# Notebook: Nanobody Mutants Against a Bacterial Dinitrogenase Cofactor Biosynthesis Domain

The target is a dinitrogenase iron-molybdenum cofactor biosynthesis domain-containing protein from Bacteria.

Target sequence: MKIAVPLFGDRVSPHFGASSRILVIEALEGRMIHRGILHTGRGDGWQLARHLAALEIDVLVCNGIQRKHKEWLRHRGIEVLDNRRGAAEDLVTAFIISGR

Starting nanobody, numbered sequentially along the chain: QVQLVESGGGLVQAGGSLRLSCAASGFTFPIRYMYWYRQAPGKEREWVAAIRTSNGRTEYADSVKGRFTISRDNAKNTVYLQMNSLKPEDTAVYYCYVYQGGNYWGQGTQVTVSA

Computed backbone of the complex, before any changes:
Amino acid sequence: MKIAVPLFGDRVSPHFGASSRILVIEALEGRMIHRGILHTGRGDGWQLARHLAALEIDVLVCNGIQRKHKEWLRHRGIEVLDNRRGAAEDLVTAFIISGR
Amino acid sequence: QVQLVESGGGLVQAGGSLRLSCAASGFTFPIRYMYWYRQAPGKEREWVAAIRTSNGRTEYADSVKGRFTISRDNAKNTVYLQMNSLKPEDTAVYYCYVYQGGNYWGQGTQVTVSA
């Protein structure tokens, strides 16, 4: 399972479309097996959404996201866990343990 | 030993074209996706293009869409980046990347676009 978090520093970005950096974590059987930080470059929410789809992200953990981007991602099989705040790696660790 | 080897970079005038290659070797599994990233001097490495090797589905960053085309030769485990209508802002080191069982980067090939 691949989990992505749009970053602002080491925290979840306040707005999905404003981030140019993505934390990507691959988890297997309840443990993190791979970690990377990938750059989308300066762009809008559509470029980030297409980049996430190209990375085969299963779950997006984010804070604010416009409905249009959220629906587009969901249509492509990406689960969107929005309204999340705090240190990005802590949120992913909590998700891997609990599924929430 | 896993390797990704880029080639085809060079110096070209604005408006010109180049074709980059990335040959993959040493992987013990079929590669599902191959990616191009680039890094301009003093900037972060950024996504350019992706291809799914099984069906040829492609995605592009907005800055290159319509000008660059990623393609594949599965028999050679090679992907290509055809870069047309090059601009000075395309000047960068171009990297091939695989995210499958780990993070695998090539060593990069320099592309320089003069005004």

Every structure and every change in binding described here is a computer prediction; nothing has been measured in the lab.

## 1. Mutant G101Y/N103P

Both mutations fall in CDR3, and the mutant scores below the starting design. In the start, G101 makes a backbone H-bond to the target's H34, and the N103 side chain H-bonds to the backbone of the target's R35. The model cannot place the mutant with confidence, so its new contacts are unknown and neither mutation can be singled out. The starting design remains the best design so far.

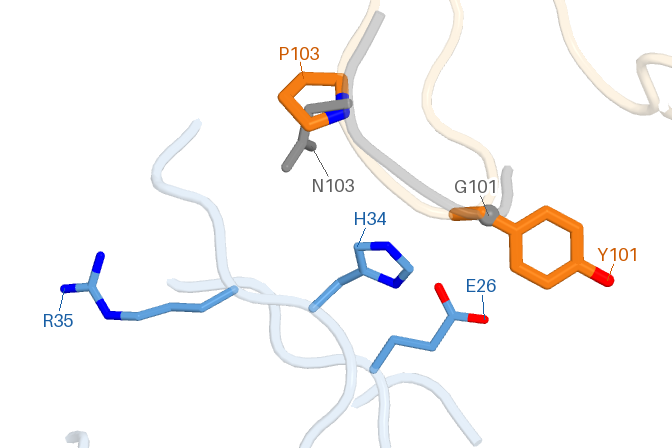
Close-up of G101Y/N103P, with the old side chains in gray, the new ones in orange and the target's E26, H34 and R35 in blue. Only one of the repeated predictions is pictured each time, with dashes for its possible hydrogen bonds; the text counts only contacts that most of the models share.

## 2. Mutant Y35L/G101Y

This mutant pairs a CDR1 mutation with the CDR3 mutation G101Y, and its predicted affinity increases by a large margin. Y35 packs on the target's A54 and L55 and H-bonds to the backbone of A54; L35 keeps only the packing on L55. Y101 makes backbone H-bonds to E26 and H34. Elsewhere, the binder's Y33 gains an H-bond to K2 and packing on L55, and Y99 gains an H-bond to the backbone of E26. A greasy leucine plausibly suits the equally greasy L55, but the two mutations share the credit. Both are carried forward.

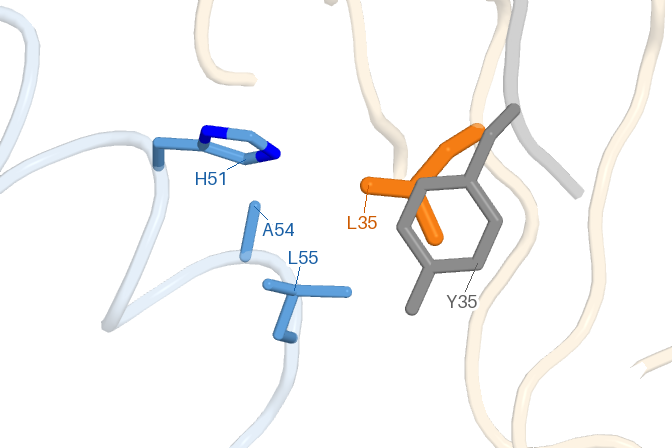
Close-up of Y35L beside the target's H51, A54 and L55.

## 3. Mutant Y99R/Y101F

Here two CDR3 tyrosines change, and the predicted effect is strongly negative. Y99 is a busy residue: it packs on the target's K2, V24, E26 and H34, and its side chain and backbone both H-bond to this strand region. Y101 contributes backbone H-bonds to E26 and H34. The mutant has no reliable predicted position. One likely problem is that R99 brings positive charge towards K2, though Y101F may also contribute. Neither mutation is kept.

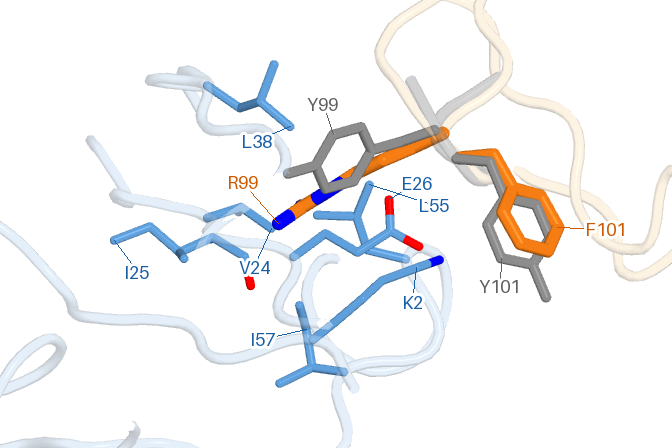
Close-up of Y99R/Y101F, with the mutant laid onto the earlier design's pose, beside the target's K2, V24, I25, E26, L38, L55 and I57.

## 4. Mutant Y33F/R57K

One mutation is in CDR1 and the other in CDR2, and together they are predicted to be tolerated, with binding about unchanged. F33 still packs on the target's L55 and E56 but loses the H-bond to K2, as expected when the hydroxyl goes. K57, like R57, sits near the target's R76 with the same charge. Y99 gains packing on L55, while H-bonds from Y99 and G102 to H34, and from N103 to R35, disappear. These shifts seem to balance out. The best design so far keeps Y33 and R57.

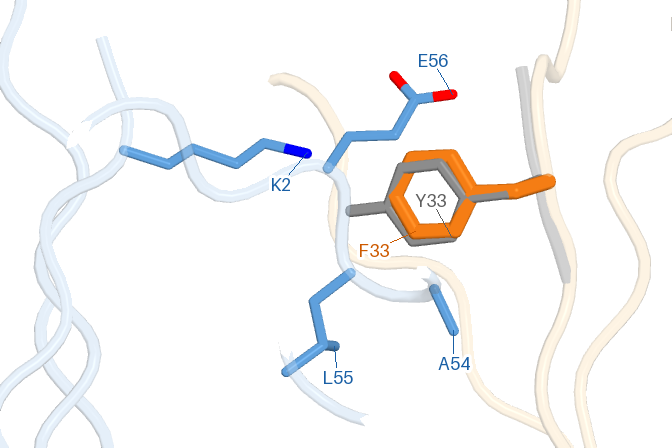
Close-up of Y33F beside the target's K2, A54, L55 and E56.

## 5. Mutant Y33W/N103P

With tryptophan in CDR1 and proline in CDR3, the mutant is predicted to bind more tightly. Y33 packs on the target's L55 and E56 and H-bonds to K2; W33 packs on A54 and E56 instead. N103 gives up its H-bond to the backbone of R35, and P103 packs on H34. R32 now packs on E56, but R52 loses its salt bridge to E56, E59 its packing on A54, and Y99 an H-bond to H34. Perhaps the larger aromatic surface of W33 outweighs these losses, though P103 could matter as much. Both mutations are carried forward.

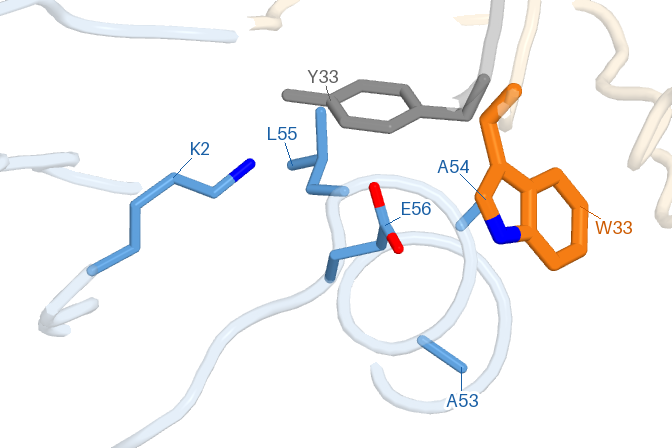
Close-up of Y33W beside the target's K2, A53, A54, L55 and E56.

## 6. Mutant L35K/Y97L

This mutant changes L35 in CDR1 and Y97 in CDR3, and is predicted to bind far more weakly. L35 packs on the target's L55, and Y97 packs on L38. No trustworthy pose emerges for the mutant. A charged lysine is probably a poor partner for L55, but the loss of the aromatic ring at 97 cannot be separated from it. The best design so far is unchanged.

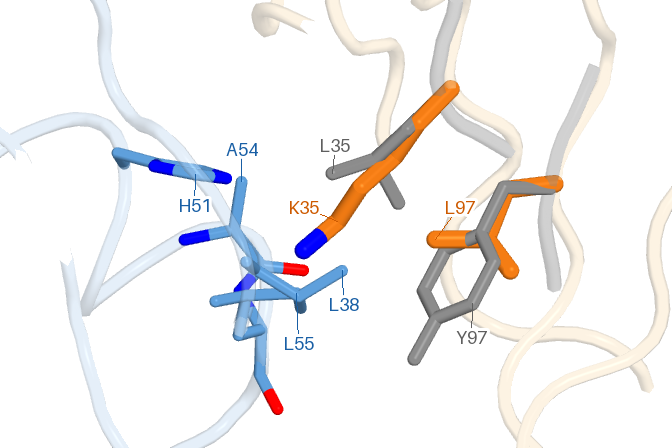
Close-up of L35K/Y97L, with the mutant laid onto the earlier design's pose, beside the target's L38, H51, A54 and L55.

## 7. Mutant R32T/Y101F

R32T in CDR1 joins Y101F in CDR3, and the pair is predicted to be severely damaging. R32 packs on the target's E56 and forms a salt bridge with it, while Y101 makes only slight contact with H34. The model finds no dependable position for the mutant. Threonine lacks the positive charge that answers E56, which may explain part of the drop. Both mutations are dropped.

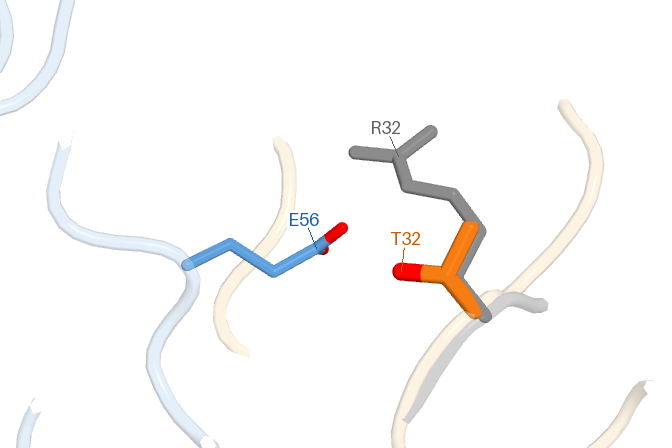
Close-up of R32T, with the mutant laid onto the earlier design's pose, beside the target's E56.

## 8. Mutant R32L/Y99N

Leucine replaces R32 and asparagine replaces Y99; the mutant scores far below the best design so far. The binder moves to a different site, where L32 packs on the target's D90, and N99 packs on M32 and H-bonds to T93. Gone are the R32 salt bridge to E56 and the Y99 contacts with K2, E26 and H34. Losing a charge and an aromatic ring together probably weakens the hold on the original site. Neither mutation is adopted.

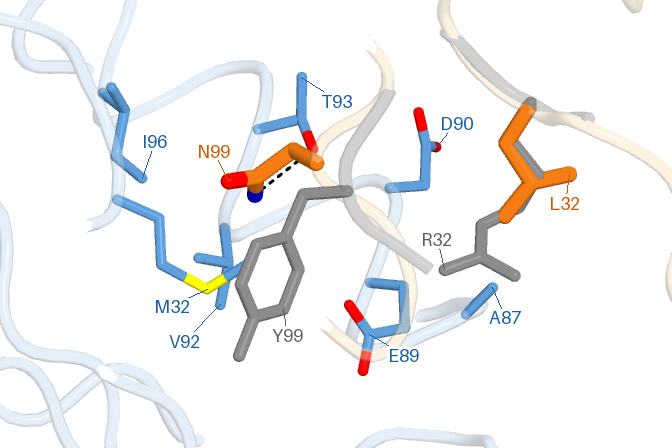
Close-up of R32L/Y99N, with the old binder laid onto the new pose, beside the target's M32, A87, E89, D90, V92, T93 and I96.

## 9. Mutant L35R/Y99G

This mutant puts arginine at 35 and glycine at 99, and its predicted affinity decreases sharply. Again the binder is modelled elsewhere: R35 packs on the target's M1 and F95 and forms a salt bridge with E79, while G99 scarcely meets E79. In the best design so far, L35 packs on L55 and Y99 reaches K2, E26 and H34. Glycine has no side chain to replace those contacts, and arginine is a poor match for L55, so either mutation could be responsible. The earlier residues stay.

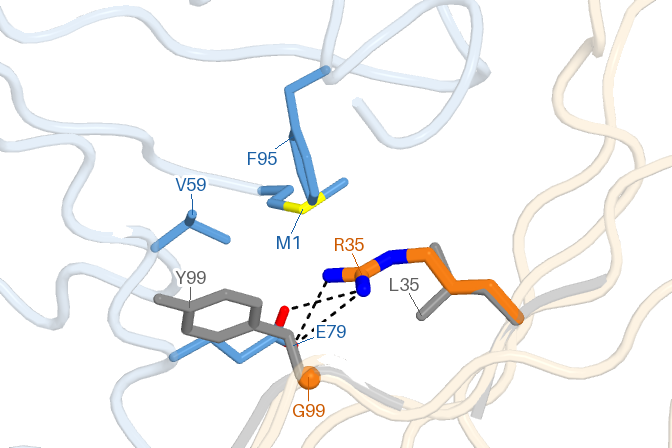
Close-up of L35R/Y99G, with the old binder laid onto the new pose, beside the target's M1, V59, E79 and F95.

## 10. Mutant R32W/P103H

Tryptophan enters CDR1 and histidine enters CDR3, with a strongly negative predicted effect. R32 pairs with the target's E56 through packing and a salt bridge, and P103 packs on H34. The mutant's pose is too uncertain to read. W32 is large but uncharged, so the salt bridge to E56 cannot form; how much P103H adds is unclear. The best design so far keeps R32 and P103.

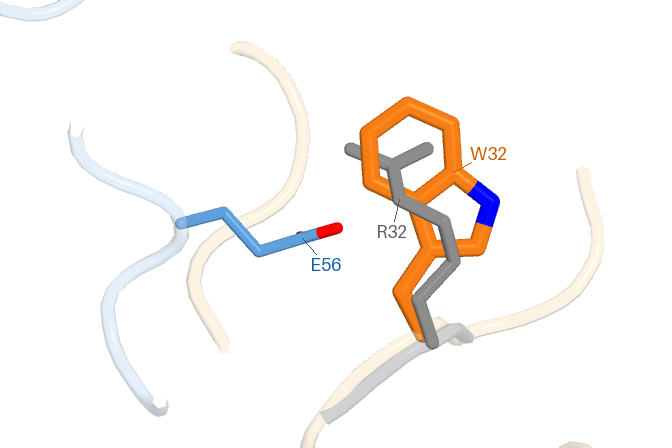
Close-up of R32W, with the mutant laid onto the earlier design's pose, beside the target's E56.

## 11. Mutant R57S/Y99E

Serine replaces R57 in CDR2 and glutamate replaces Y99 in CDR3; the mutant is predicted to bind more weakly. S57 has no lasting contact with the target, although removing R57 also removes a like charge near R76. E99 forms a salt bridge with K2 and packs on it, but Y99's contacts with E26 and H34 are lost. One new charge pair seemingly does not make up for the broad aromatic contact. Both mutations are set aside.

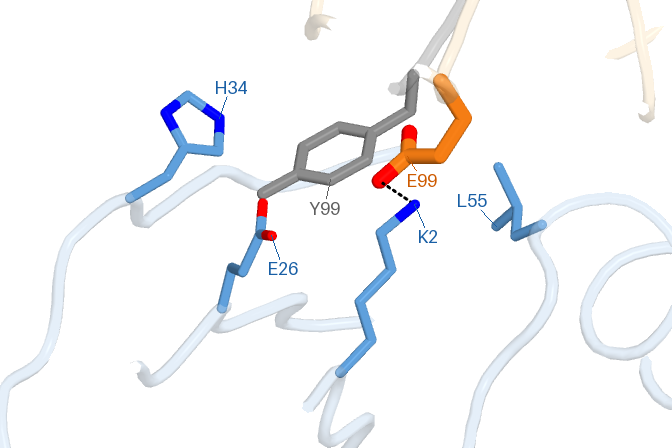
Close-up of Y99E beside the target's K2, E26, H34 and L55.

## 12. Mutant Y101G/G102Q

Two neighbouring CDR3 residues change, and the mutant scores far below the best design so far. Y101 and G102 make only light contact with the target's H34 and E26, and the mutant has little there either: G101 grazes E26 and Q102 holds nothing steadily. Y97 also loses its packing on L38. The direct contacts are too slight to explain so large a drop, though a disturbed CDR3 loop is possible. Y101 and G102 remain.

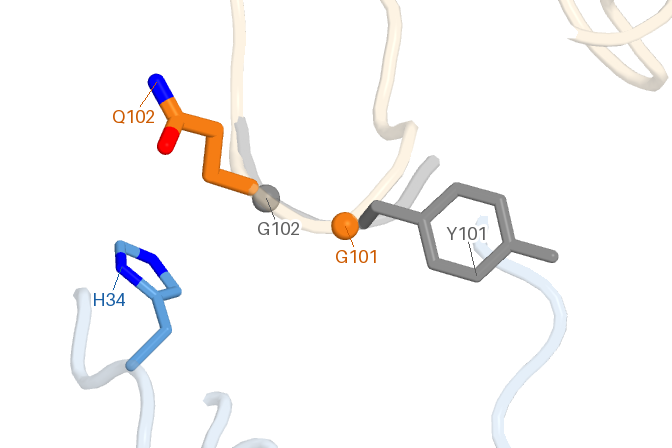
Close-up of Y101G/G102Q beside the target's H34.

## 13. Mutant R32T/R57M

Threonine returns at 32, now with methionine at 57, and the pair is predicted to be severely damaging. T32 H-bonds to the target's E56 in place of the salt bridge, and M57 has no steady contact. W33 and R52 gain bonds to E56 and Y99 gains packing on L55, whereas Y97 loses L38. The missing positive charge at 32 may count, but the contacts do not account for the size of the loss. Neither mutation is carried forward.

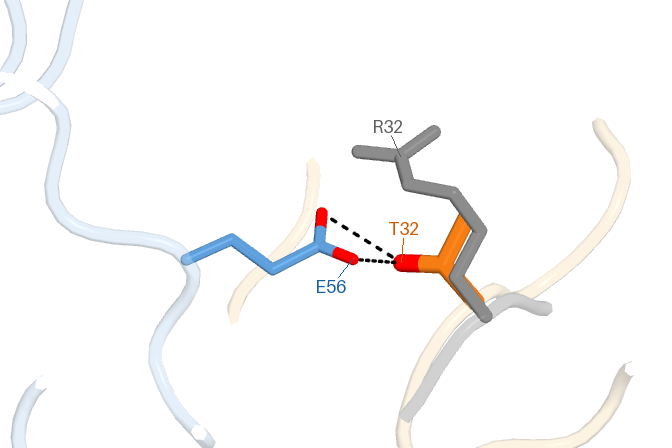
Close-up of R32T beside the target's E56.

## 14. Mutant L35S/Y99N

Small polar residues replace L35 and Y99, and the predicted effect is strongly negative. L35 packs on the target's L55; Y99 packs on K2, E26 and H34 and H-bonds to E26. The mutant has no pose firm enough to interpret. Both replacements are smaller and more polar, which probably costs packing, but their shares cannot be divided. The best design so far stands.

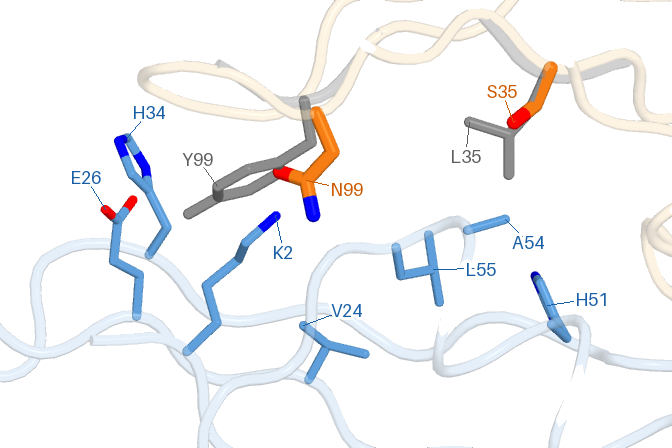
Close-up of L35S/Y99N, with the mutant laid onto the earlier design's pose, beside the target's K2, V24, E26, H34, H51, A54 and L55.

## 15. Mutant R32K/Y97F

Lysine replaces arginine in CDR1 and phenylalanine replaces tyrosine in CDR3, and the mutant is predicted to be advantageous. K32 only grazes the target's E56, while F97 keeps the packing on L38. Nearby, W33 gains an H-bond to E56, L35 adds packing on A54, and Y99 gains an H-bond to H34. Both mutations are conservative, one keeping the positive charge and the other the aromatic ring, which may let the neighbours settle. Both are carried forward, with no way to split the credit.

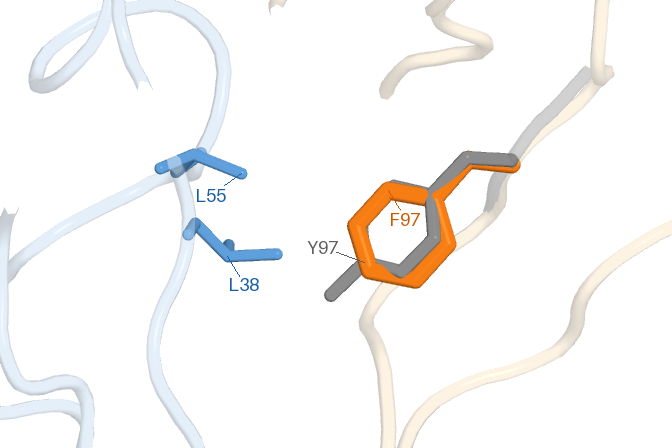
Close-up of Y97F beside the target's L38 and L55.

## 16. Mutant A50V/Y101R

A slightly larger CDR2 residue accompanies arginine in CDR3, and the mutant is predicted to bind far more weakly. V50 packs on the target's A54, which A50 only grazes, and the binder's E59 gains a salt bridge with the target's R50. However, R101 loses the backbone H-bond that Y101 makes to E26, and W47 loses packing on T40 and Q47. Those losses fit the direction of the result, but not clearly its size. The best design so far keeps A50 and Y101.

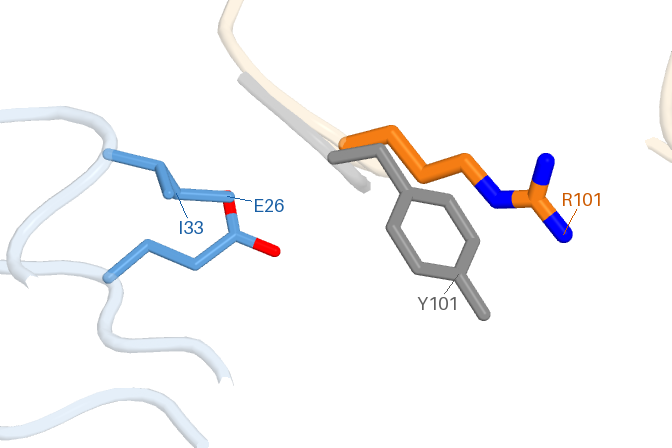
Close-up of Y101R beside the target's E26 and I33.

## Final design

The best design overall is the mutant from trial 15, which carries R32K, Y33W, Y35L, Y97F, G101Y and N103P and is predicted to bind far more tightly than the start.

Final nanobody: QVQLVESGGGLVQAGGSLRLSCAASGFTFPIKWMLWYRQAPGKEREWVAAIRTSNGRTEYADSVKGRFTISRDNAKNTVYLQMNSLKPEDTAVYYCFVYQYGPYWGQGTQVTVSA

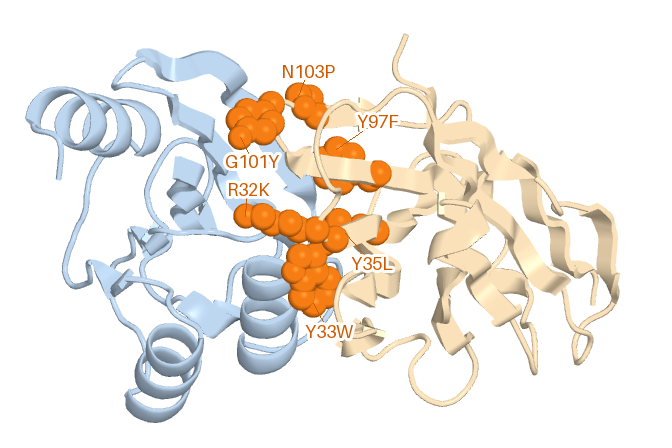
The whole final complex, with the target in pale blue, the binder in pale orange and the side chains that differ from the start as orange spheres.

## What this target wants from a binder

The predictions favor a greasy residue at 35, facing the target's A54 and L55: leucine arrives with a large gain, while lysine, arginine and serine all appear in much weaker mutants, always with a second mutation. Position 99 favors tyrosine, which reaches K2, V24, H34 and L55; arginine, asparagine, glycine and glutamate all come with losses, even when glutamate pairs with K2.

Near E56, position 32 appears to need a positive charge. Lysine is in the best design, whereas mutants with threonine, leucine or tryptophan fall far behind. An aromatic residue suits 33, with tryptophan favored and phenylalanine about level with tyrosine. At 97, phenylalanine keeps the packing on L38, and leucine appears only in a failed pair.

Position 101 favors tyrosine, although its contacts, mainly through the backbone, do not explain why phenylalanine, glycine and arginine all accompany large drops. Proline at 103 is less certain, since it occurs in one weaker and one stronger mutant. The framework residues Y37, W47 and D62 hold L38, H39, Q47, R50 and H51 in the final model; they are never varied, so keeping them is simply the cautious choice.